Mutating a nanobody against a Microlunatus phosphovorus TetR regulator

The target is a putative TetR family transcriptional regulator from Microlunatus phosphovorus.

Target sequence: MEPVRRWLVREGEVGYHHGDLRAALILAGIELIAEKGIAGLSVAEAARRTGVSTAAPYRHFANRNAFLLAVATEAGRIMGDQLEAALEAVRERSADPLDQLEAIAETYVRFMITHRAGFDLVFVRELQESEDQALRDAGRRVIDLMLAPTIEVSPDMLRALELNEEIWTSAHGYAALCLTGLFRAEDVLASAPRAARRLGQAASGRL

Starting nanobody, numbered sequentially along the chain: DVQLVESGGGLVQPGGSLRLSCAASESISRYANMAWYRQGPGEQRELVAVITSSGKALYADSVKGRFTISRDNAKNMVYLLMSNLRPEDTAVYYCNRLFGGPWGQGTQVTVSS

The two are predicted to dock like this:
Amino acid sequence: MEPVRRWLVREGEVGYHHGDLRAALILAGIELIAEKGIAGLSVAEAARRTGVSTAAPYRHFANRNAFLLAVATEAGRIMGDQLEAALEAVRERSADPLDQLEAIAETYVRFMITHRAGFDLVFVRELQESEDQALRDAGRRVIDLMLAPTIEVSPDMLRALELNEEIWTSAHGYAALCLTGLFRAEDVLASAPRAARRLGQAASGRL
Amino acid sequence: DVQLVESGGGLVQPGGSLRLSCAASESISRYANMAWYRQGPGEQRELVAVITSSGKALYADSVKGRFTISRDNAKNMVYLLMSNLRPEDTAVYYCNRLFGGPWGQGTQVTVSS
């Protein structure tokens, strides 16, 4: 079990440098949203967590909205990296595309409950309406990775899209109920992949 | 950030064949799903075919059995082999990531006697 702050500092010399203030501020912003919600996002508070003066961050982020976009983009990039790594790992050990469905559901839930910021960011209307290319690219990559296993098991694109929606809804529901305290983390990390497999089995049986 | 250039369109008679090509400016091995779309006159752009990094392909019902999508990650190329072409296949064809954008100029396919 690793707390959110541990992710920021664990083996940090690879992912954190003194000359990499922008990246450190963004990671602190992810932590802030997880702790305090979207309303708690502050360039100044992120600066305090990285140990720099409150004036230094404004060289990187003109305002809170610029910071919010950068935080959301990085959260999406991290999720995409985790999805890609999980898919690569499962494909090395299994030819069964149902194992890939389990991997994306587990990764989604793990990301959402570990980086609570990811859960909150999904619902921010300003981000959903943004034309920022980096944010759109990060989101598109996540969608693309989540879809690939559903395409693998489905007979046509309509059924792949339906299966993807069902898996996203199921995994998001497990993450949401965990974050409210109703379900335990270890239980949702087991249940979401199992549900995704059952949904995939049902979808492929429709052939 | 990837730039995609479509080519291989042209004028062909009904029943004919064409092979469309899509050249990417950077490695496509990183993209899980690549796709071909088309847009006919006055119509919205529609998905024609998709192919995963493992080579699994899905097709729109209107082209199933007649079109074949393929990808060559080593050459950064995506292809659409079109057979038994019909006048309703007349469109500008675009290559992209699945649900991607922005769009290139595309390549015109015209099926006319």

Nothing here comes from an assay: the structures and all effects on binding are model predictions.

1. The first mutant changes T to R at position 52 in CDR2 and F to H at position 99 in CDR3. T52 rests against target I151 and E152 and hydrogen-bonds to E152, while F99 contacts target L147 and bonds to R140 through its backbone. The pair is predicted to be very harmful. The model cannot place this nanobody reliably. Arginine may be too long for the site, or histidine too polar beside L147, but the two effects cannot be separated.

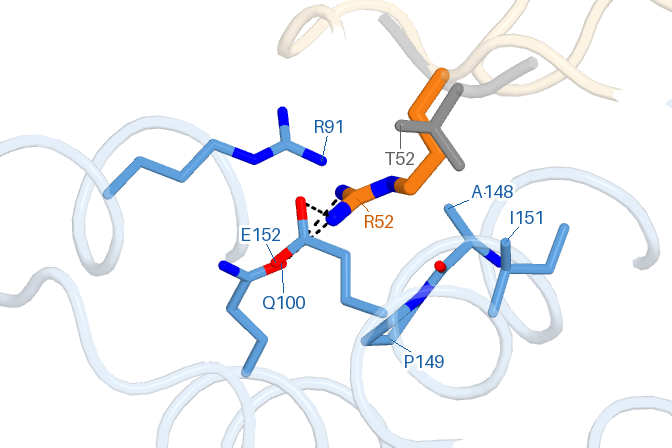
T to R at position 52 near target A148, I151 and E152, with the old side chain in gray, the new one in orange and target residues in blue. In every panel, a dashed line is a polar contact in that particular model; the discussion ignores those that don't recur across predictions.

2. Next is A to N at position 32 in CDR1, where the alanine only brushes target D144, L145 and A148. This is expected to help. N32 hydrogen-bonds to D144 through both backbone and side chain and lies against A148, while binder K56 gains a bond to the backbone of target E152. A neutral amide is a good partner for a carboxylate, which probably explains the gain. This mutant becomes the parent sequence.

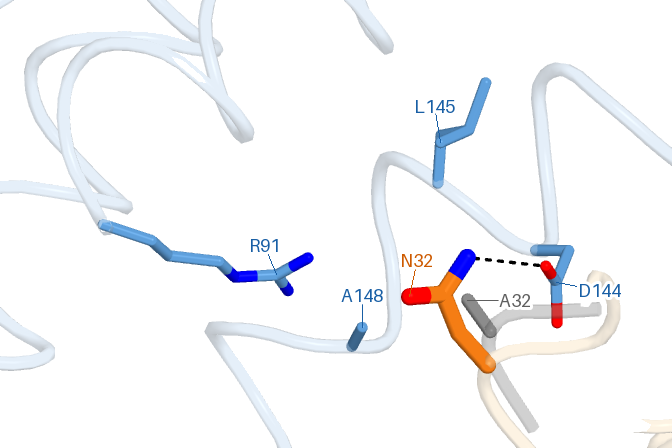
A to N at position 32, with target D144, L145 and A148.

3. This mutant combines V to W at position 50 in CDR2 with R to H at position 97 in CDR3. V50 grazes target I151 and M157, and R97 sits near the similarly charged target R140. Together the changes are expected to hurt badly, and no dependable binding pose emerges. Tryptophan may crowd the interface enough to outweigh any relief from charge repulsion, although the histidine could also be responsible.

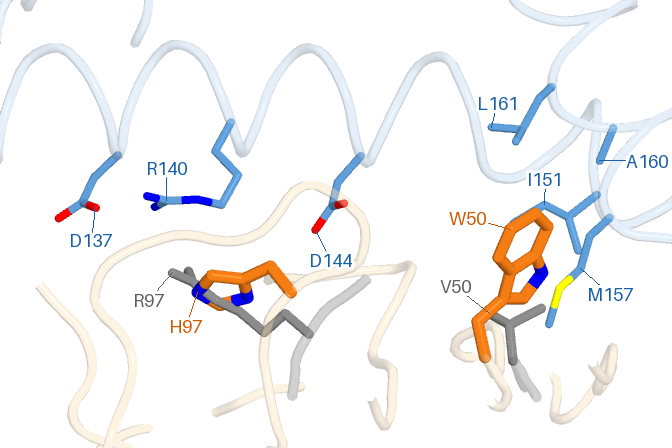
V to W at position 50 and R to H at position 97, with target R140, I151 and M157.

4. G to Q at position 101 changes a CDR3 residue that only skims target R140. The prediction is that this is harmless, with no real gain either. Q101 stays just as marginal to R140, suggesting that the added side chain finds little to do. The parent sequence keeps its glycine.

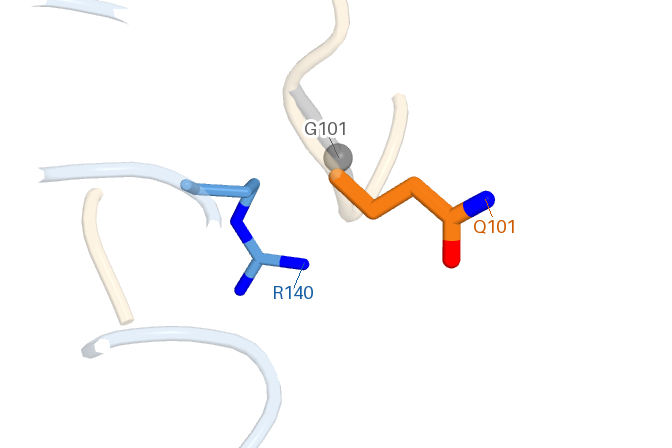
G to Q at position 101, with target R140.

5. Two CDR2 changes come together: V to I at position 50 and T to F at position 52. The valine is in faint contact with target I151 and M157, and the threonine sits on I151 and bonds to E152. The combination is predicted to be severely harmful. There is no trustworthy complex to inspect, but enlarging both residues may overfill the space around I151, and phenylalanine cannot replace the threonine's hydrogen bond.

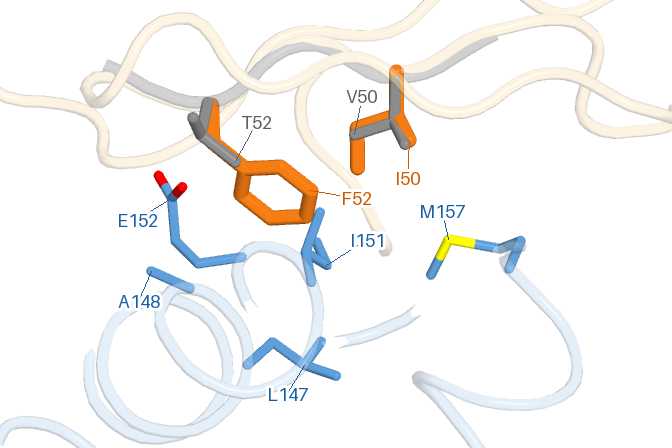
V to I at position 50 and T to F at position 52, overlaid on the parent's pose beside target A148, I151, E152 and M157.

6. Here the only change is T to I at position 52, replacing the residue that contacts target I151 and hydrogen-bonds to E152. It is expected to hurt. I52 still lies against both residues, but the hydrogen bond goes with the hydroxyl, and binder N33 loses its contact with target I151. In this background, the extra hydrophobic surface apparently fails to repay those losses.

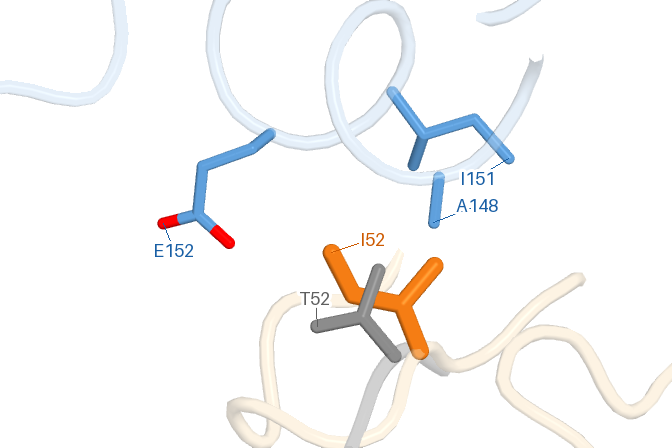
T to I at position 52, with target A148, I151 and E152.

7. Now take N to R at position 33 in CDR1. The asparagine hydrogen-bonds to both the side chain and backbone of target D144 and nestles against A148 and I151. A strongly harmful effect is predicted, with no well-defined pose. Arginine might seem a natural partner for aspartate, but it is probably too long for a spot so close to the target helix.

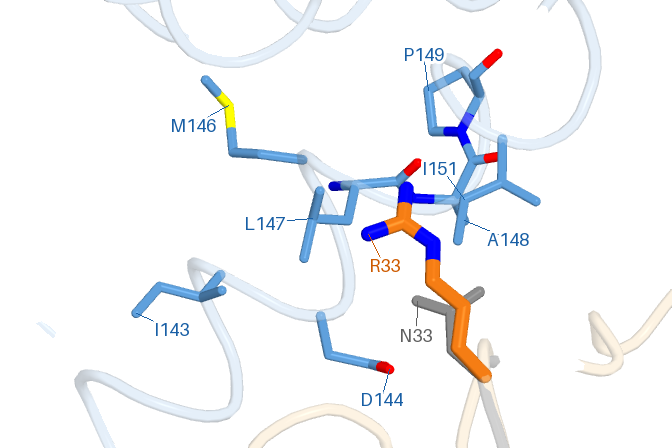
N to R at position 33, overlaid on the parent's pose near target D144, L147, A148 and I151.

8. N to D at position 33 alters the same partner of target D144 while keeping its shape. This is expected to hurt greatly, and again the model finds no convincing arrangement. Aspartate lacks the amide's hydrogen-bond donor and would bring a negative charge up to D144. Taken with the arginine mutant, this suggests that the position needs both compact size and a neutral donor.

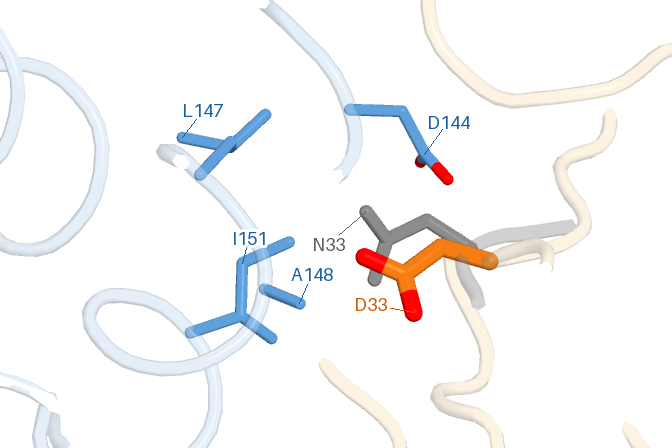
N to D at position 33, with target D144, L147, A148 and I151.

9. Y to L at position 31 replaces a CDR1 residue in only glancing contact with target D144. The change is predicted to be harmful. L31 has no lasting contact with the target, and its neighbor N32 loses its hydrogen bonds to D144, although binder F99 gains a backbone bond to target R140. The tyrosine may matter mainly by holding CDR1 in shape.

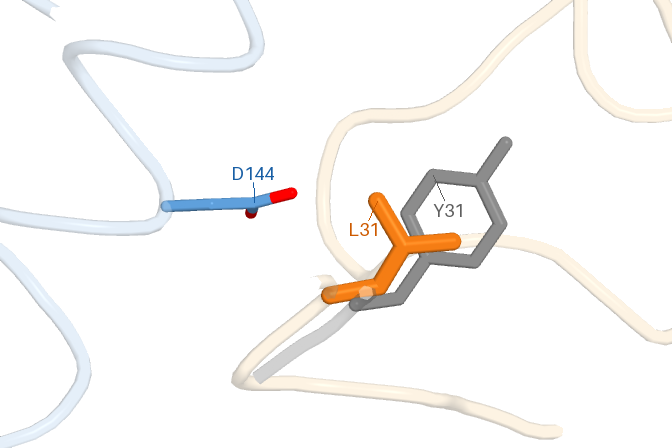
Y to L at position 31, with target D144.

10. In CDR3, L to G at position 98 removes a side chain that leans on target M157. Expect this to hurt. G98 only just reaches target D144, and contact with target I151 shifts from binder N33 to V50. The likely costs are lost hydrophobic contact and a floppier loop.

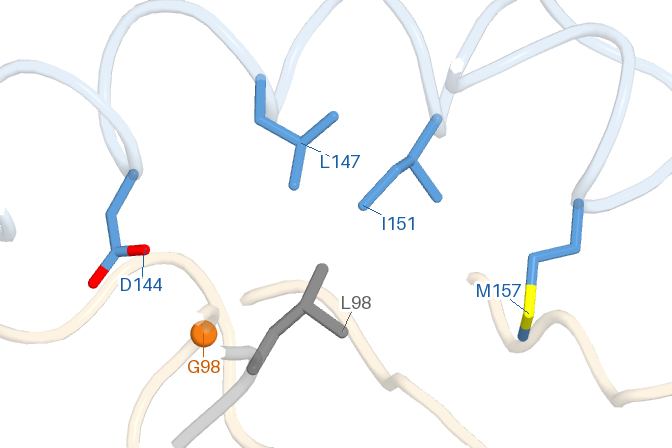
L to G at position 98, with target D144, L147, I151 and M157.

11. This mutant pairs R to S at position 30 in CDR1 with T to I at position 52. R30 hardly reaches target D144, while T52 touches target I151 and bonds to E152. The pair is predicted to be helpful, and both changes enter the parent sequence. I52 now covers A148 as well as I151 and E152. Binder D1 forms a salt bridge with target R140, and binder L98 and F99 gain contacts with target L147 and I143, respectively. Binder N33 gives up A148, I151 and its bond to the D144 backbone. Since I52 alone is unfavorable in mutant 6, the serine makes the difference in this background. S30 itself scarcely meets D144, so its effect is probably indirect, perhaps letting the nanobody settle differently.

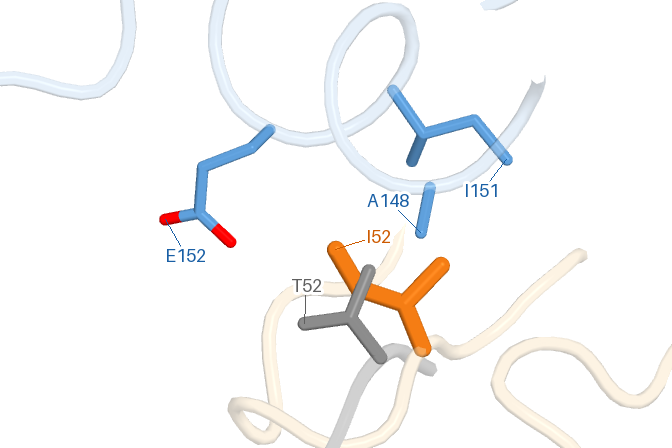
T to I at position 52 in the mutant that also carries S30, with target A148, I151 and E152.

12. F to L at position 99 changes a residue that now sits against target I143, L147 and L161. This is expected to hurt a great deal. L99 keeps I143 but trades the two leucines for R140 and D144. Binder R97 gains a salt bridge to target D137, but the bridge from binder D1 to R140 disappears, as does the side-chain bond from binder N32 to D144. A flat aromatic ring seems to seat CDR3 in a way that leucine cannot.

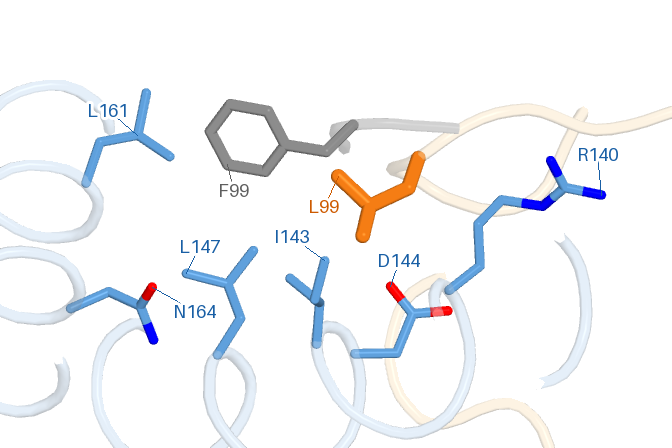
F to L at position 99, with target R140, I143, D144, L147 and L161.

13. The changes here are V to A at position 50 and Y to K at position 59, both in CDR2. V50 now presses on target I151, and Y59 lightly touches target M157. The predicted effect is very harmful. A50 loses I151 and only grazes M157, while K59 makes no consistent contact. Binder N32 also loses its backbone bond to target D144 and its close fit against D144 and A148. A gap left by alanine is plausible, but losing the tyrosine could matter too.

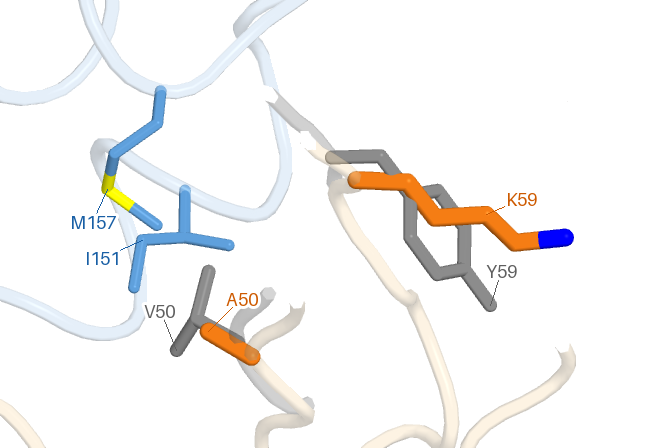
V to A at position 50 and Y to K at position 59, with target I151 and M157.

14. Adjacent CDR3 residues change together: L to I at position 98 and F to Y at position 99. L98 contacts target L147, and F99 contacts target I143, L147 and L161. This mutant is expected to help, and it takes over as the parent sequence. I98 retains L147, Y99 retains only I143, and binder G100 gains a backbone hydrogen bond to target R140. Keeping a branched hydrophobic residue beside an aromatic one while adjusting the loop may be what pays, but neither change can be credited alone.

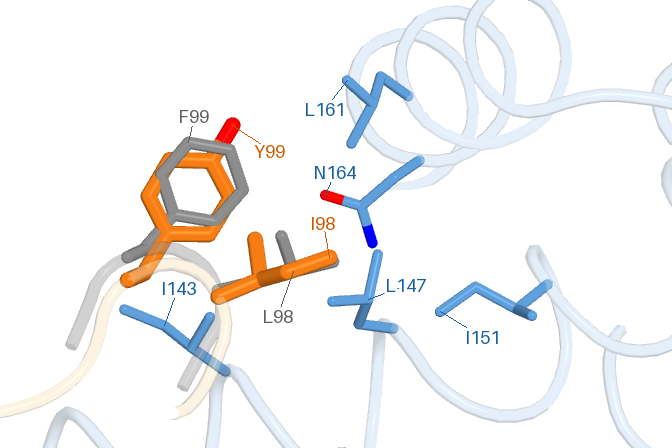
L to I at position 98 and F to Y at position 99, with target I143, L147 and L161.

15. L to F at position 58 changes the CDR2 residue tucked against target I151, D156 and M157. It is predicted to be highly harmful, leaving the binding pose uncertain. Both side chains are hydrophobic, so shape is the likelier problem: a rigid ring may not fit where the target's short loop joins the next helix.

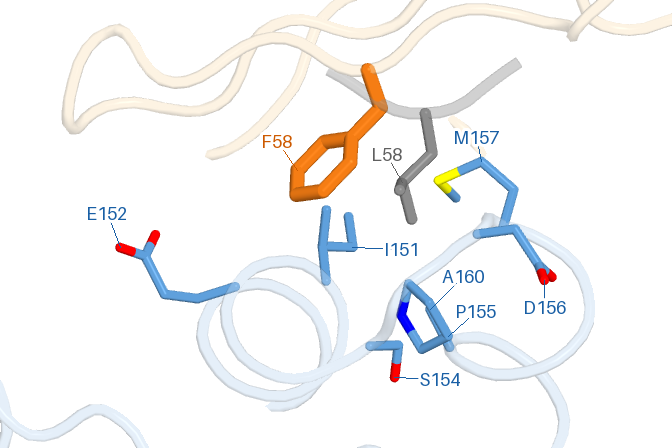
L to F at position 58, with target I151, P155, D156 and M157.

16. In CDR1, Y to F at position 31 is combined with N to P at position 32. Y31 is on the fringe of target D144, while N32 hydrogen-bonds to D144 and fits against A148. These changes are expected to hurt severely. F31 has no stable contact, and P32 touches D144 without bonding to it. Binder N33 loses its backbone bond to D144, and binder D1 and G100 lose their links to target R140. Binder R97 forms a salt bridge with D144 but also crowds the positive R140. Proline has neither a backbone NH nor a side-chain donor, making it the likelier cause, though it is not tested alone.

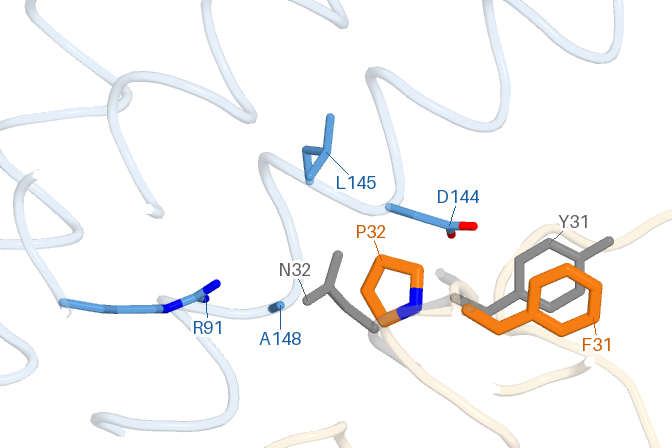
Y to F at position 31 and N to P at position 32, with target D144, L145 and A148.

17. This mutant changes I to V at position 98 and P to L at position 102, both in CDR3. I98 sits on target L147, and P102 just skirts target R140. The pair is predicted to be very harmful. V98 still reaches L147, L102 makes no steady contact, and the backbone bond from binder G100 to R140 is lost. Binder N33 and Y99 actually gain contacts, so the size of the drop is not well explained. Removing the proline may loosen the loop.

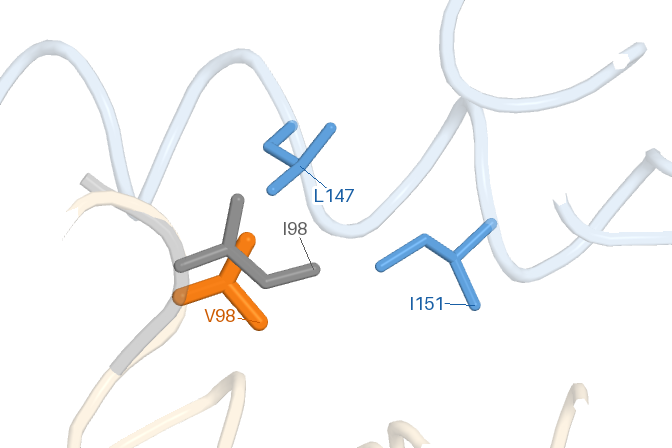
I to V at position 98, with target L147 and I151.

The best design overall is mutant 14, which carries S30, N32, I52, I98 and Y99. It is predicted to bind far better than the starting nanobody, and its interface is modelled with confidence.

Final sequence: DVQLVESGGGLVQPGGSLRLSCAASESISSYNNMAWYRQGPGEQRELVAVIISSGKALYADSVKGRFTISRDNAKNMVYLLMSNLRPEDTAVYYCNRIYGGPWGQGTQVTVSS

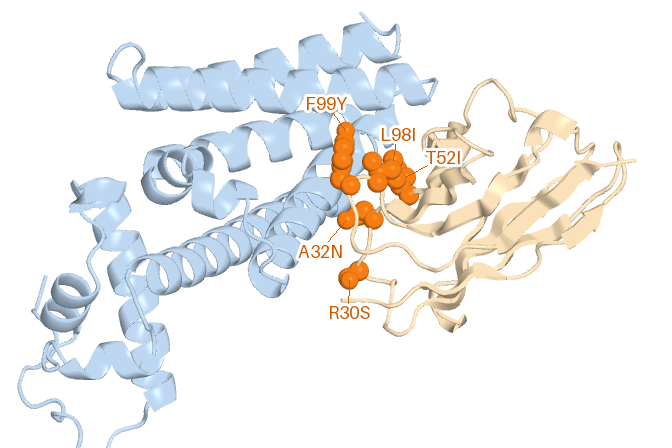
The final complex, with the target in pale blue, the nanobody in pale orange and side chains that differ from the start as orange spheres.

Against this target, the predictions favor compact, neutral hydrogen-bond donors facing D144, supplied by binder N32 and N33 with Y31 beside them. The target's hydrophobic surface prefers medium-sized aliphatic residues: binder V50, I52 and L58 around I151, L47 and L58 on M157, and I98 on L147. Isoleucine at 52 is favored only with serine at 30, and position 99 does best with an aromatic ring against target I143. At the polar edges, binder S54 and K56 bond to target E152 and the nearby backbone, while binder D1 and the G100 backbone engage target R140.

The predictions argue against arginine or aspartate at binder position 33, leucine at 31 or 99, glycine at 98 and phenylalanine at 58. Proline at 32, bulky residues at 50 or 52, and alanine at 50 also look risky, although that evidence comes only from paired changes.